User: The target is a flavin reductase like domain-containing protein.

Target sequence: MNNCEEEIYKAISKFSYGLYIVSSREGEKPNGQVANTVFQTTACPPGIAVSISKNNLTHVCIADSGLYSVSVLAQDSPMPFIGLFGFRTGRDINKFEKISFKTLGGCPAVTEHSLSIATVKVNKAVDMATHTLFIGEVTAAETLRDGVPLTYEYYKTVKHGMTQKNATTFAPATK

Starting binder: SDAFDEYLELYEELENNKELQNEMSGDAFSIIIEFIDGIIDEEEASELLRKVIKKYKELFKEEQ

The two are predicted to dock like this:
């Protein structure tokens, strides 16, 4: 590995991300996954983009239905819930059986552990090497409750860093 | 798959040891992100998760 590539990945690792559940459907069967690559594209009209791996079942659902929803996870979301949408992809149709969700704008939207939900009608799909960037307009949305949004940085620093700092044998990394 | 079910069982067993539960959550989080981004496949993710489960089972036993 050359030093230029290592520095590139080191630099972009400083980007900040939220954490979300991106949901869609295949026919009437709901599916969803954890995603961090969600951002607002425009304000008027309200636009959102998400980058989804071509290997994921959620990608198939979005490409076929033309819809997805975004659920903004609360900071206190437990790993079992997040893991249901991270480790259960492709063949696990039980994701939505025992969790709270609703249909919003014709799309399943996870409400459990979520501060808000929005449904997006895809109007553009940009093919990237391993991913598709699904861009569209928000057609329905709902605020569910107050709270602190879950972030990628919170999991990296609070769950690992604070636990490591509190250990009696903690030693800062020098390499 | 089956590794995630074992993970959930251990997570529940750690309910009264929040320090270990949090550390295990962080390790699982890293695997989840790599898997959904397509950096690793389902088999690799399951194998890594089984290593996480083994690590924290041993740590939990040592604290008992």
């Amino acid at each position: 590995m050359n030093n230029c590539e290592e520095e590139i990945y080191k630099a972009i690792s400083k980007f900040s991300y939220g954490l979300y559940i991106v949901s869609s459907r295949e026919g009437e069967k709901p599916n969803g996954q954890v995603a961090n690559t969600v951002f607002q594209t425009t304000a008027c009209p309200p636009g959102i983009a998400v980058s989804i791996s071509k290997n994921n079942l959620t990608h198939v659902c979005i490409a076929d239905s033309g819809l997805y929803s975004v659920s903004v996870l609360a900071q206190d979301s437990p790993m079992p819930f997040i893991g249901l949408f991270g480790f259960r992809t492709g063949r696990d149709i039980n994701k939505f059986e025992k969790i709270s969700f609703k249909t919003l704008g014709g799309c399943p939207a996870v409400t459990e552990h979520s501060l808000s939900i929005a449904t997006v009608k895809v109007n553009k799909a940009v093919d990237m090497a391993t991913h598709t960037l699904f861009i569209g307009e928000v057609t329905a949305a709902e605020t569910l409750r107050d709270g602190v949004p879950l972030t990628y940085e919170y999991y990296k620093t609070v769950k690992h860093g604070m636990t490591q700092k509190n250990a009696t044998t903690f030693a800062p990394a020098t390499k | 798959s089956d590794a995630f079910d074992e993970y959930l069982e251990l997570y529940e067993e750690l309910e009264n040891n929040k320090e270990l539960q949090n550390e295990m959550s962080g390790d699982a989080f890293s695997i989840i992100i790599e898997f959904i981004d397509g950096i690793i496949d389902e088999e690799e993710a399951s194998e890594l998760l089984r290593k996480v489960i083994k690590k924290y089972k041993e740590l939990f036993k040592e604290e008992q």

Expert: All structures and binding outcomes here are predicted; none are measured.

User: Binder Asp27 has no steady target contact. Would you expect leucine in its place to help binding?

Expert: No, predicted binding seems unaffected. Leucine reaches target Phe170, apparently to little benefit. The starting design remains the incumbent, our best so far.

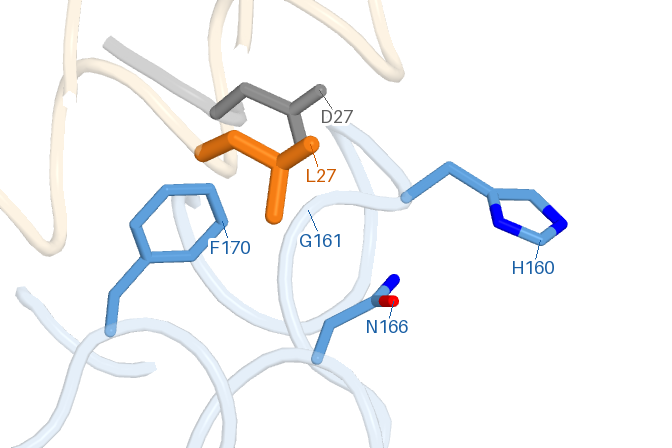
Leucine (orange) in place of Asp27 (gray), with target His160 and Phe170 (blue). Throughout, dashed lines are the polar contacts of just the one model drawn; only those that persist from model to model count as bonds in the text.

User: Binder Tyr7 rests on target Met79. Is phenylalanine there better, worse or the same?

Expert: Better in the prediction, so it carries forward. The ring still meets Met79, while binder residue 32 loses target Ile82. Dropping the hydroxyl may suit methionine's nonpolar side chain.

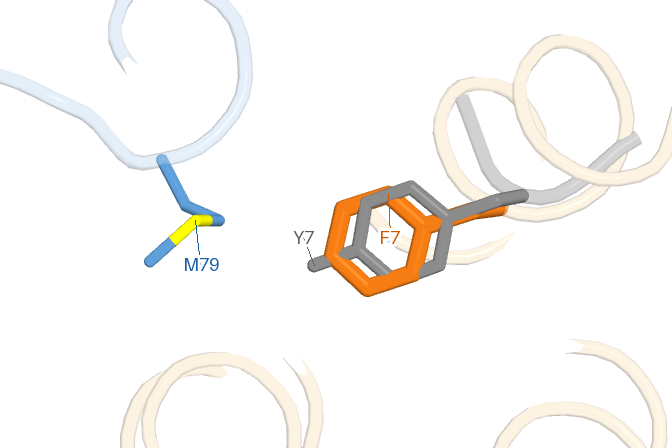
Phenylalanine in place of Tyr7, with target Met79.

User: What happens with asparagine in place of Asp2, which pairs with target Arg88, and tyrosine in place of Leu49, which touches target Phe87?

Expert: Predicted binding gets far weaker. The binder shifts, Asn2 meets target Ile93, and Tyr49 keeps Phe87. Arg88 loses its salt bridges to binder positions 2 and 5, a plausible cost, though either mutation could be responsible.

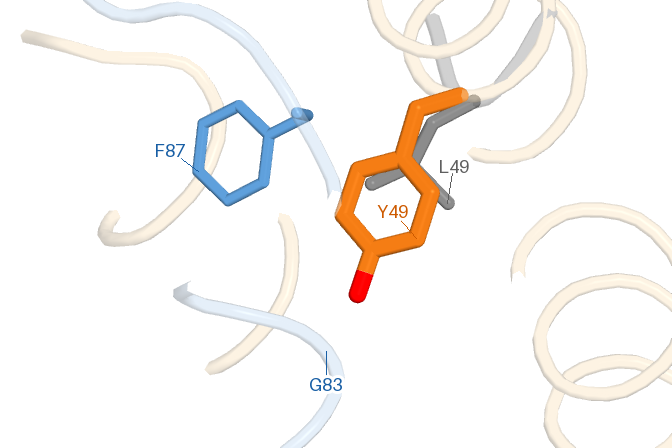
Tyrosine in place of Leu49, old binder overlaid on the new pose, with target Gly83 and Phe87.

User: Take leucine in place of Phe7, phenylalanine for Tyr11, glutamine for Gly26 and tyrosine for Lys55. Phe7 touches target Met79, Tyr11 touches Pro80, Gly26 grazes Tyr155, Lys159 and His160, and Lys55 has no steady partner. Weaker or stronger than the incumbent?

Expert: Far weaker, the prediction suggests. Leu7 keeps Met79, Phe11 spans Met79 and Pro80, Gln26 grazes Lys159, and Tyr55 finds target Phe170. The pose shifts and binder Phe29 trades target Leu19 and Tyr152 for Pro78 and Ile82, perhaps a poorer seat.

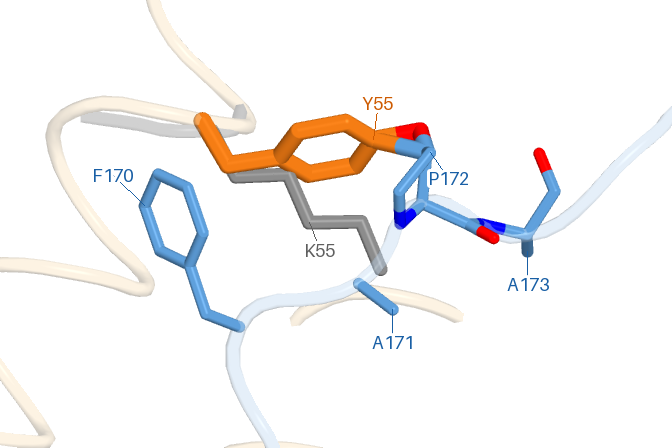
Tyrosine in place of Lys55, old binder overlaid on the new pose, with target Phe170 and Ala171.

User: Consider aspartate in place of Glu23, glutamine for Glu34, methionine for Ile36 and tyrosine for Leu49. On the target, Glu23 touches Thr163, Glu34 nothing steadily, and Leu49 Phe87; Ile36 meets Val34 and Gly86 and hydrogen-bonds through its backbone to Asn56. Is this a better binder?

Expert: No, it is predicted to be far poorer. The binder shifts, Asp23 and Gln34 lack steady partners, and Met36 retains only Val34. Losing the Asn56 bond may contribute.

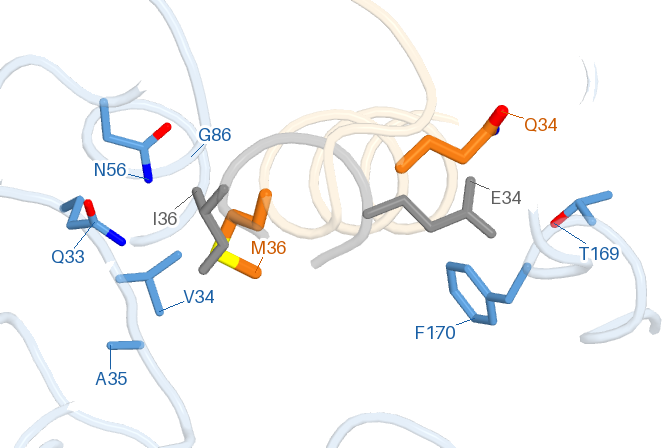
Methionine and glutamine in place of Ile36 and Glu34, with target Val34, Asn56 and Gly86.

User: Binder Ile32 touches target Gly86 and Phe87, and Phe35 also touches Phe87. Would alanine in place of Ile32 and arginine in place of Phe35 help?

Expert: Yes, they are expected to help, and both join the incumbent. Those contacts persist, Arg35 hydrogen-bonds to Gly86's backbone, and binder Asp27 gains a backbone bond to target His160. Arginine can both pack and donate hydrogen bonds, and alanine may make room, but their contributions aren't separated.

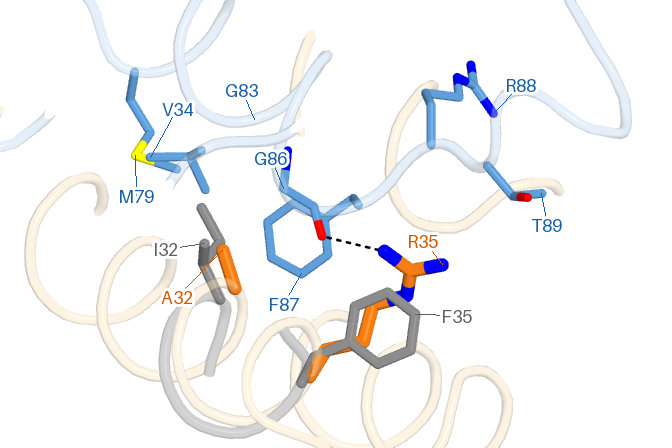
Alanine and arginine in place of Ile32 and Phe35, with target Gly86 and Phe87.

User: Binder Ile31 touches target Phe87, while Ile36 contacts Gln33, Val34, Asn56 and Gly86. Is valine in place of each better, worse or the same?

Expert: About the same computationally, so the incumbent stays. The valines keep all those partners except Gln33, suggesting that smaller branched side chains suffice.

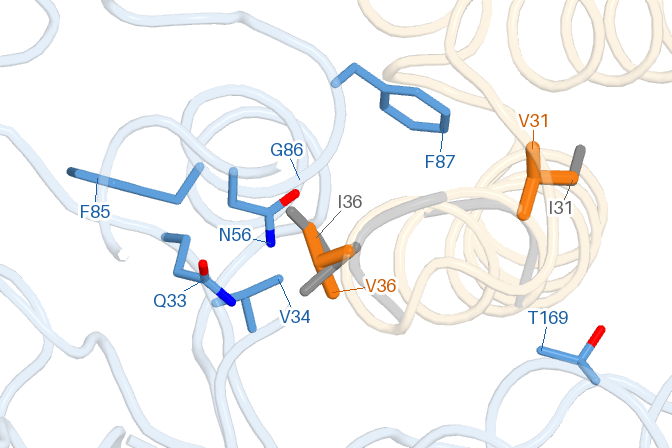
Valines in place of Ile31 and Ile36, with target Val34, Asn56 and Phe87.

User: What happens with glutamine in place of Asn22, tryptophan for Ser25, asparagine for Phe29 and serine for Ile36? On the target, Asn22 hydrogen-bonds to Lys159, Ser25 touches Met79, Phe29 nestles among Leu19, Met79, Tyr152, Tyr155 and Lys156, and Ile36 covers the Val34 patch.

Expert: Predicted binding falls sharply, and the binder cannot be placed reliably. Turning hydrophobic positions 29 and 36 polar is a possible cause.

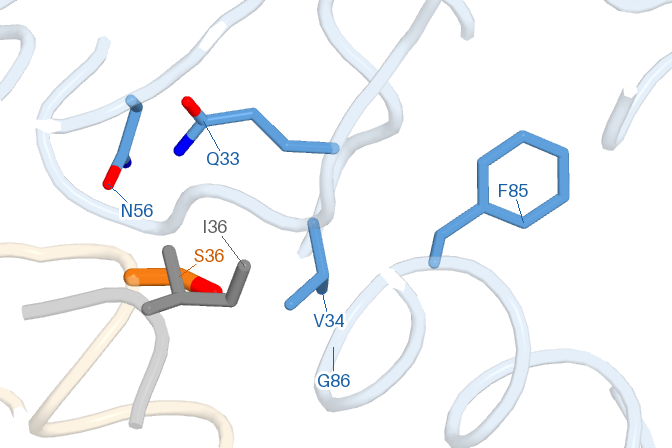
Serine in place of Ile36, with target Val34, Asn56 and Gly86.

User: This round has leucine in place of Phe29, leucine for Glu34, proline for Arg35 and arginine for Lys55. Phe29 occupies that same pocket, Arg35 holds target Gly86 and Phe87, and the others lack steady contacts. Weaker or stronger?

Expert: Far weaker, as modelled. In a shifted pose, Leu29 keeps target Met79 and Tyr155, Leu34 stays unengaged, and Arg55 bonds to target Asn166. Pro35 loses the Gly86 hydrogen bond and may distort the helix, making it a leading suspect.

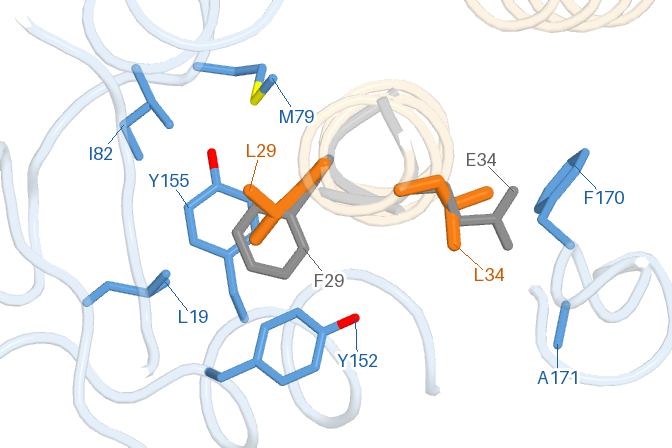
Leucines in place of Phe29 and Glu34, with target Met79, Tyr152 and Tyr155.

User: Would isoleucine in place of Tyr11, aspartate for Glu23, proline for Asp27 and glutamate for Arg35 help? Tyr11 touches target Pro80; the others hydrogen-bond to Lys159, His160 and Gly86, respectively.

Expert: No, they are predicted to hinder binding greatly. No reliable pose emerges, so contacts can't explain it, though a proline within the helix and the charge reversal at 35 could both hurt.

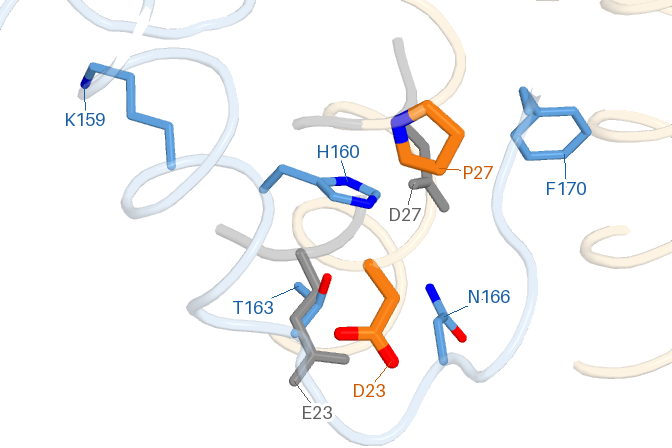
Aspartate and proline in place of Glu23 and Asp27, with target Lys159 and His160.

User: Take leucine in place of Asp5, arginine for Asp27, and serines for Arg35 and Asp37. The first three bond to target Arg88, His160 and Gly86, respectively; Asp37 skims target Asn36, Ser53 and His131. Better, worse or the same?

Expert: Far worse in the prediction. Leu5 has no steady partner and the rest only brush the target. The lost salt bridge and hydrogen bonds probably matter.

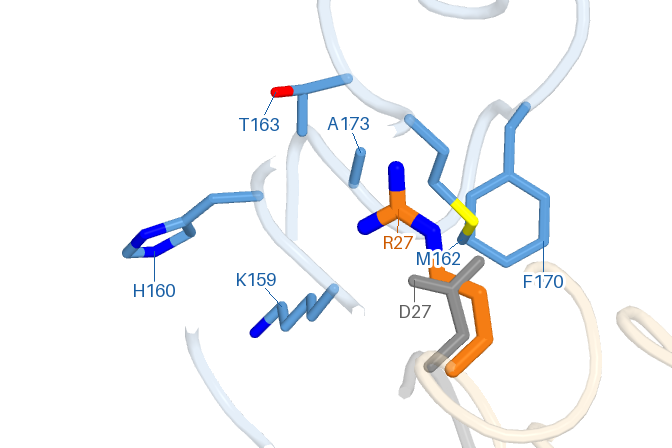
Arginine in place of Asp27, with target His160, Thr163 and Phe170.

User: Binder Ser30 lacks a steady contact. What happens with aspartate in its place?

Expert: Predicted binding is roughly unchanged, so serine stays. Asp30 only grazes target Lys156, apparently too loosely for the opposite charges to help.

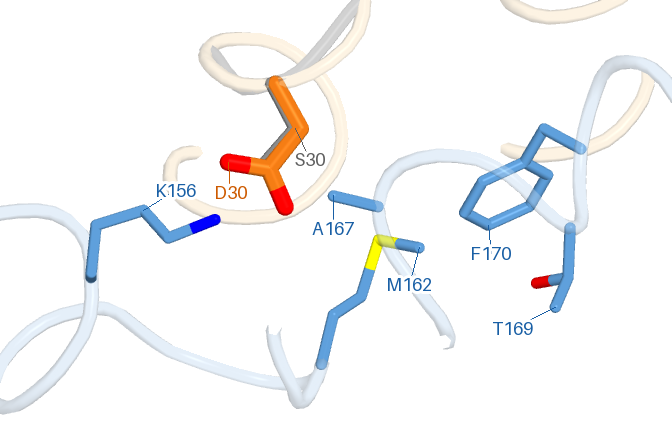
Aspartate in place of Ser30, with target Lys156.

User: Binder Asn22 bonds to target Lys159, and Gly38 skims target Ser53. Would tyrosine in place of Asn22 and glutamine in place of Gly38 make binding weaker or stronger?

Expert: Far weaker is the prediction, with no dependable pose. Tyrosine may forfeit the hydrogen bond, or the loop may need glycine's flexibility.

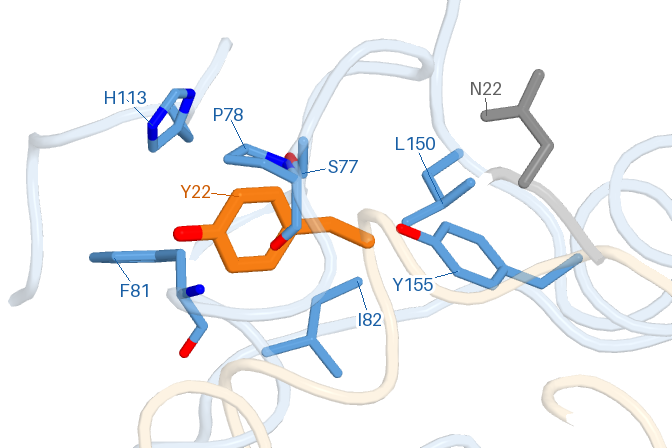
Tyrosine in place of Asn22, overlaid on the earlier pose, with target Pro78 and Tyr155.

User: Is the binder better with glutamate in place of Asp5, tryptophan for Tyr11, and arginines for Ile36 and Leu49? These currently contact target Arg88, Pro80, the Val34 patch and Phe87, respectively.

Expert: No, it is computed to be far poorer, and its placement is uncertain. Long, charged arginines probably fit those hydrophobic sites badly.

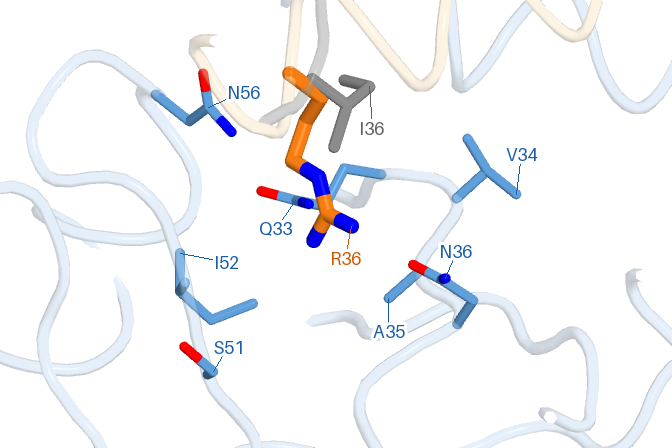
Arginine in place of Ile36, overlaid on the earlier pose, with target Val34 and Asn56.

User: Binder Phe4 lies against target Pro80, Gly83, Leu84, Phe87 and Arg88; Glu34 has no steady partner. Would alanine in place of Phe4 and histidine in place of Glu34 help?

Expert: No, modelled binding suffers greatly. Ala4 scarcely reaches Phe87 and Arg88, His34 stays unengaged, and binder Asp27 loses target His160. Removing the large ring likely leaves a gap.

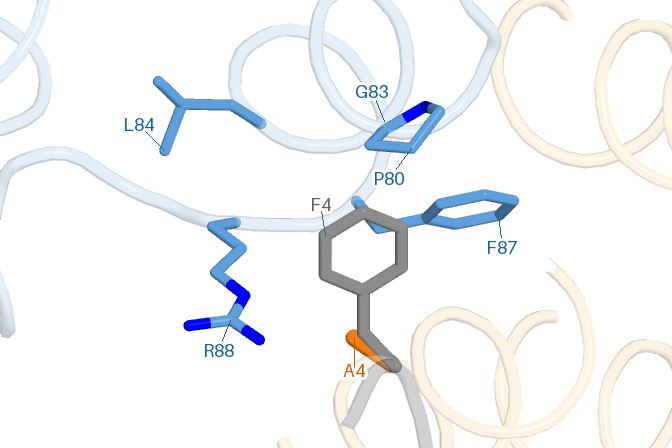
Alanine in place of Phe4, with target Pro80, Leu84 and Phe87.

User: Is isoleucine alone in place of Tyr11, which rests on target Pro80, better, worse or the same?

Expert: Worse, as predicted. The binder sits differently, with Ile11 against target Ala171. Aromatic rings stack well on proline, so tyrosine may help set the orientation.

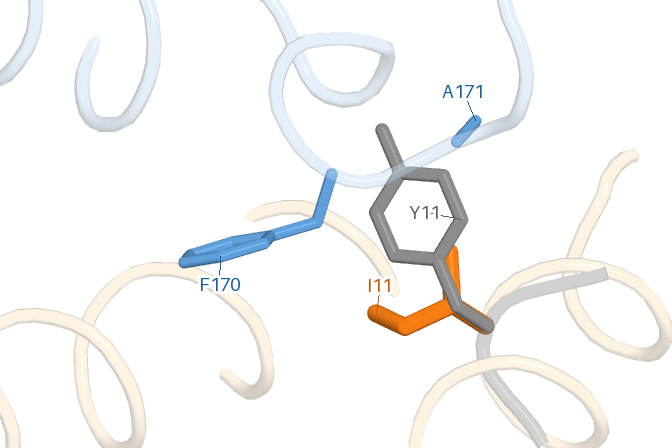
Isoleucine in place of Tyr11, old binder overlaid on the new pose, with target Phe170 and Ala171.

User: Consider glutamine in place of Glu23, alanine for Gly26, leucine for Phe29 and valine for Ile36. On the target, Glu23 shares a backbone bond with Lys159, Gly26 skims Tyr155 and His160, Phe29 fills the pocket by Tyr152, and Ile36 covers the Val34 patch. Is this better than the incumbent?

Expert: Yes, it is predicted to bind better, and all four carry forward. Ala26 settles against target Tyr155 and Lys159, while Gln23 only brushes Lys159 and His160. Leu29 retains Met79, Tyr152 and Tyr155, and Val36 retains Val34, Gly86 and Asn56. Alanine's added methyl may improve packing and steady the helix, but no round isolates it.

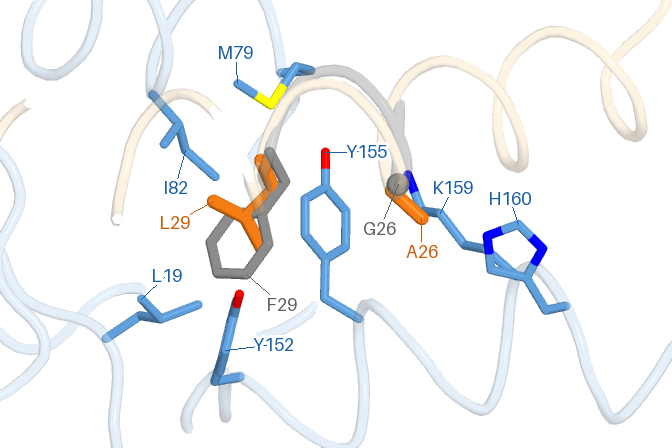
Leucine and alanine in place of Phe29 and Gly26, with target Met79, Tyr155 and Lys159.

User: Which design is best overall?

Expert: That one, predicted to bind far better than the start, with a confidently modelled interface. It carries Phe7, Gln23, Ala26, Leu29, Ala32, Arg35 and Val36.

Final sequence: SDAFDEFLELYEELENNKELQNQMSADALSIAIERVDGIIDEEEASELLRKVIKKYKELFKEEQ

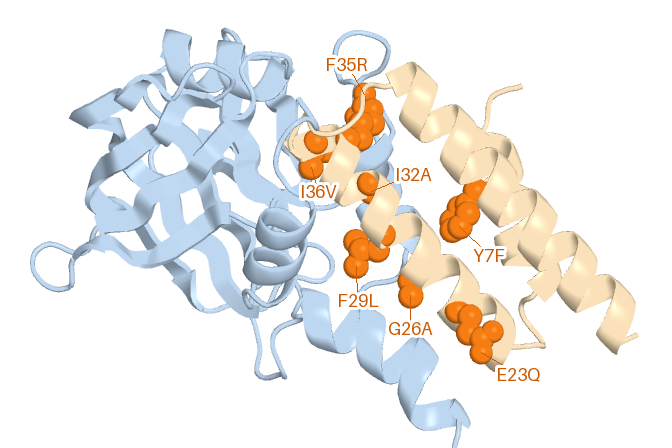
The final complex, with the target pale blue, the binder pale orange and changed side chains as orange spheres.

User: What does this target want from a binder?

Expert: The predictions favor a hydrophobic face edged with polar bonds. On the binder's first helix, that means aromatic rings at 4, 7 and 11 over the target stretch from Met79 to Phe87, with nearby aspartates 2 and 5 pairing with target Arg88.

On the second helix, they favor alanine at 26 and leucine or phenylalanine at 29 by target Tyr155, alanine at 32 with arginine at 35 by target Gly86, and valine or isoleucine at 36 against target Val34. Aliphatic residues at 31 and 49 cover target Phe87.

They disfavor prolines in the second helix, shrinking Phe4, losing the ring at 11, and polar side chains at 29, 36 or 49, although most of these warnings come from combined mutations.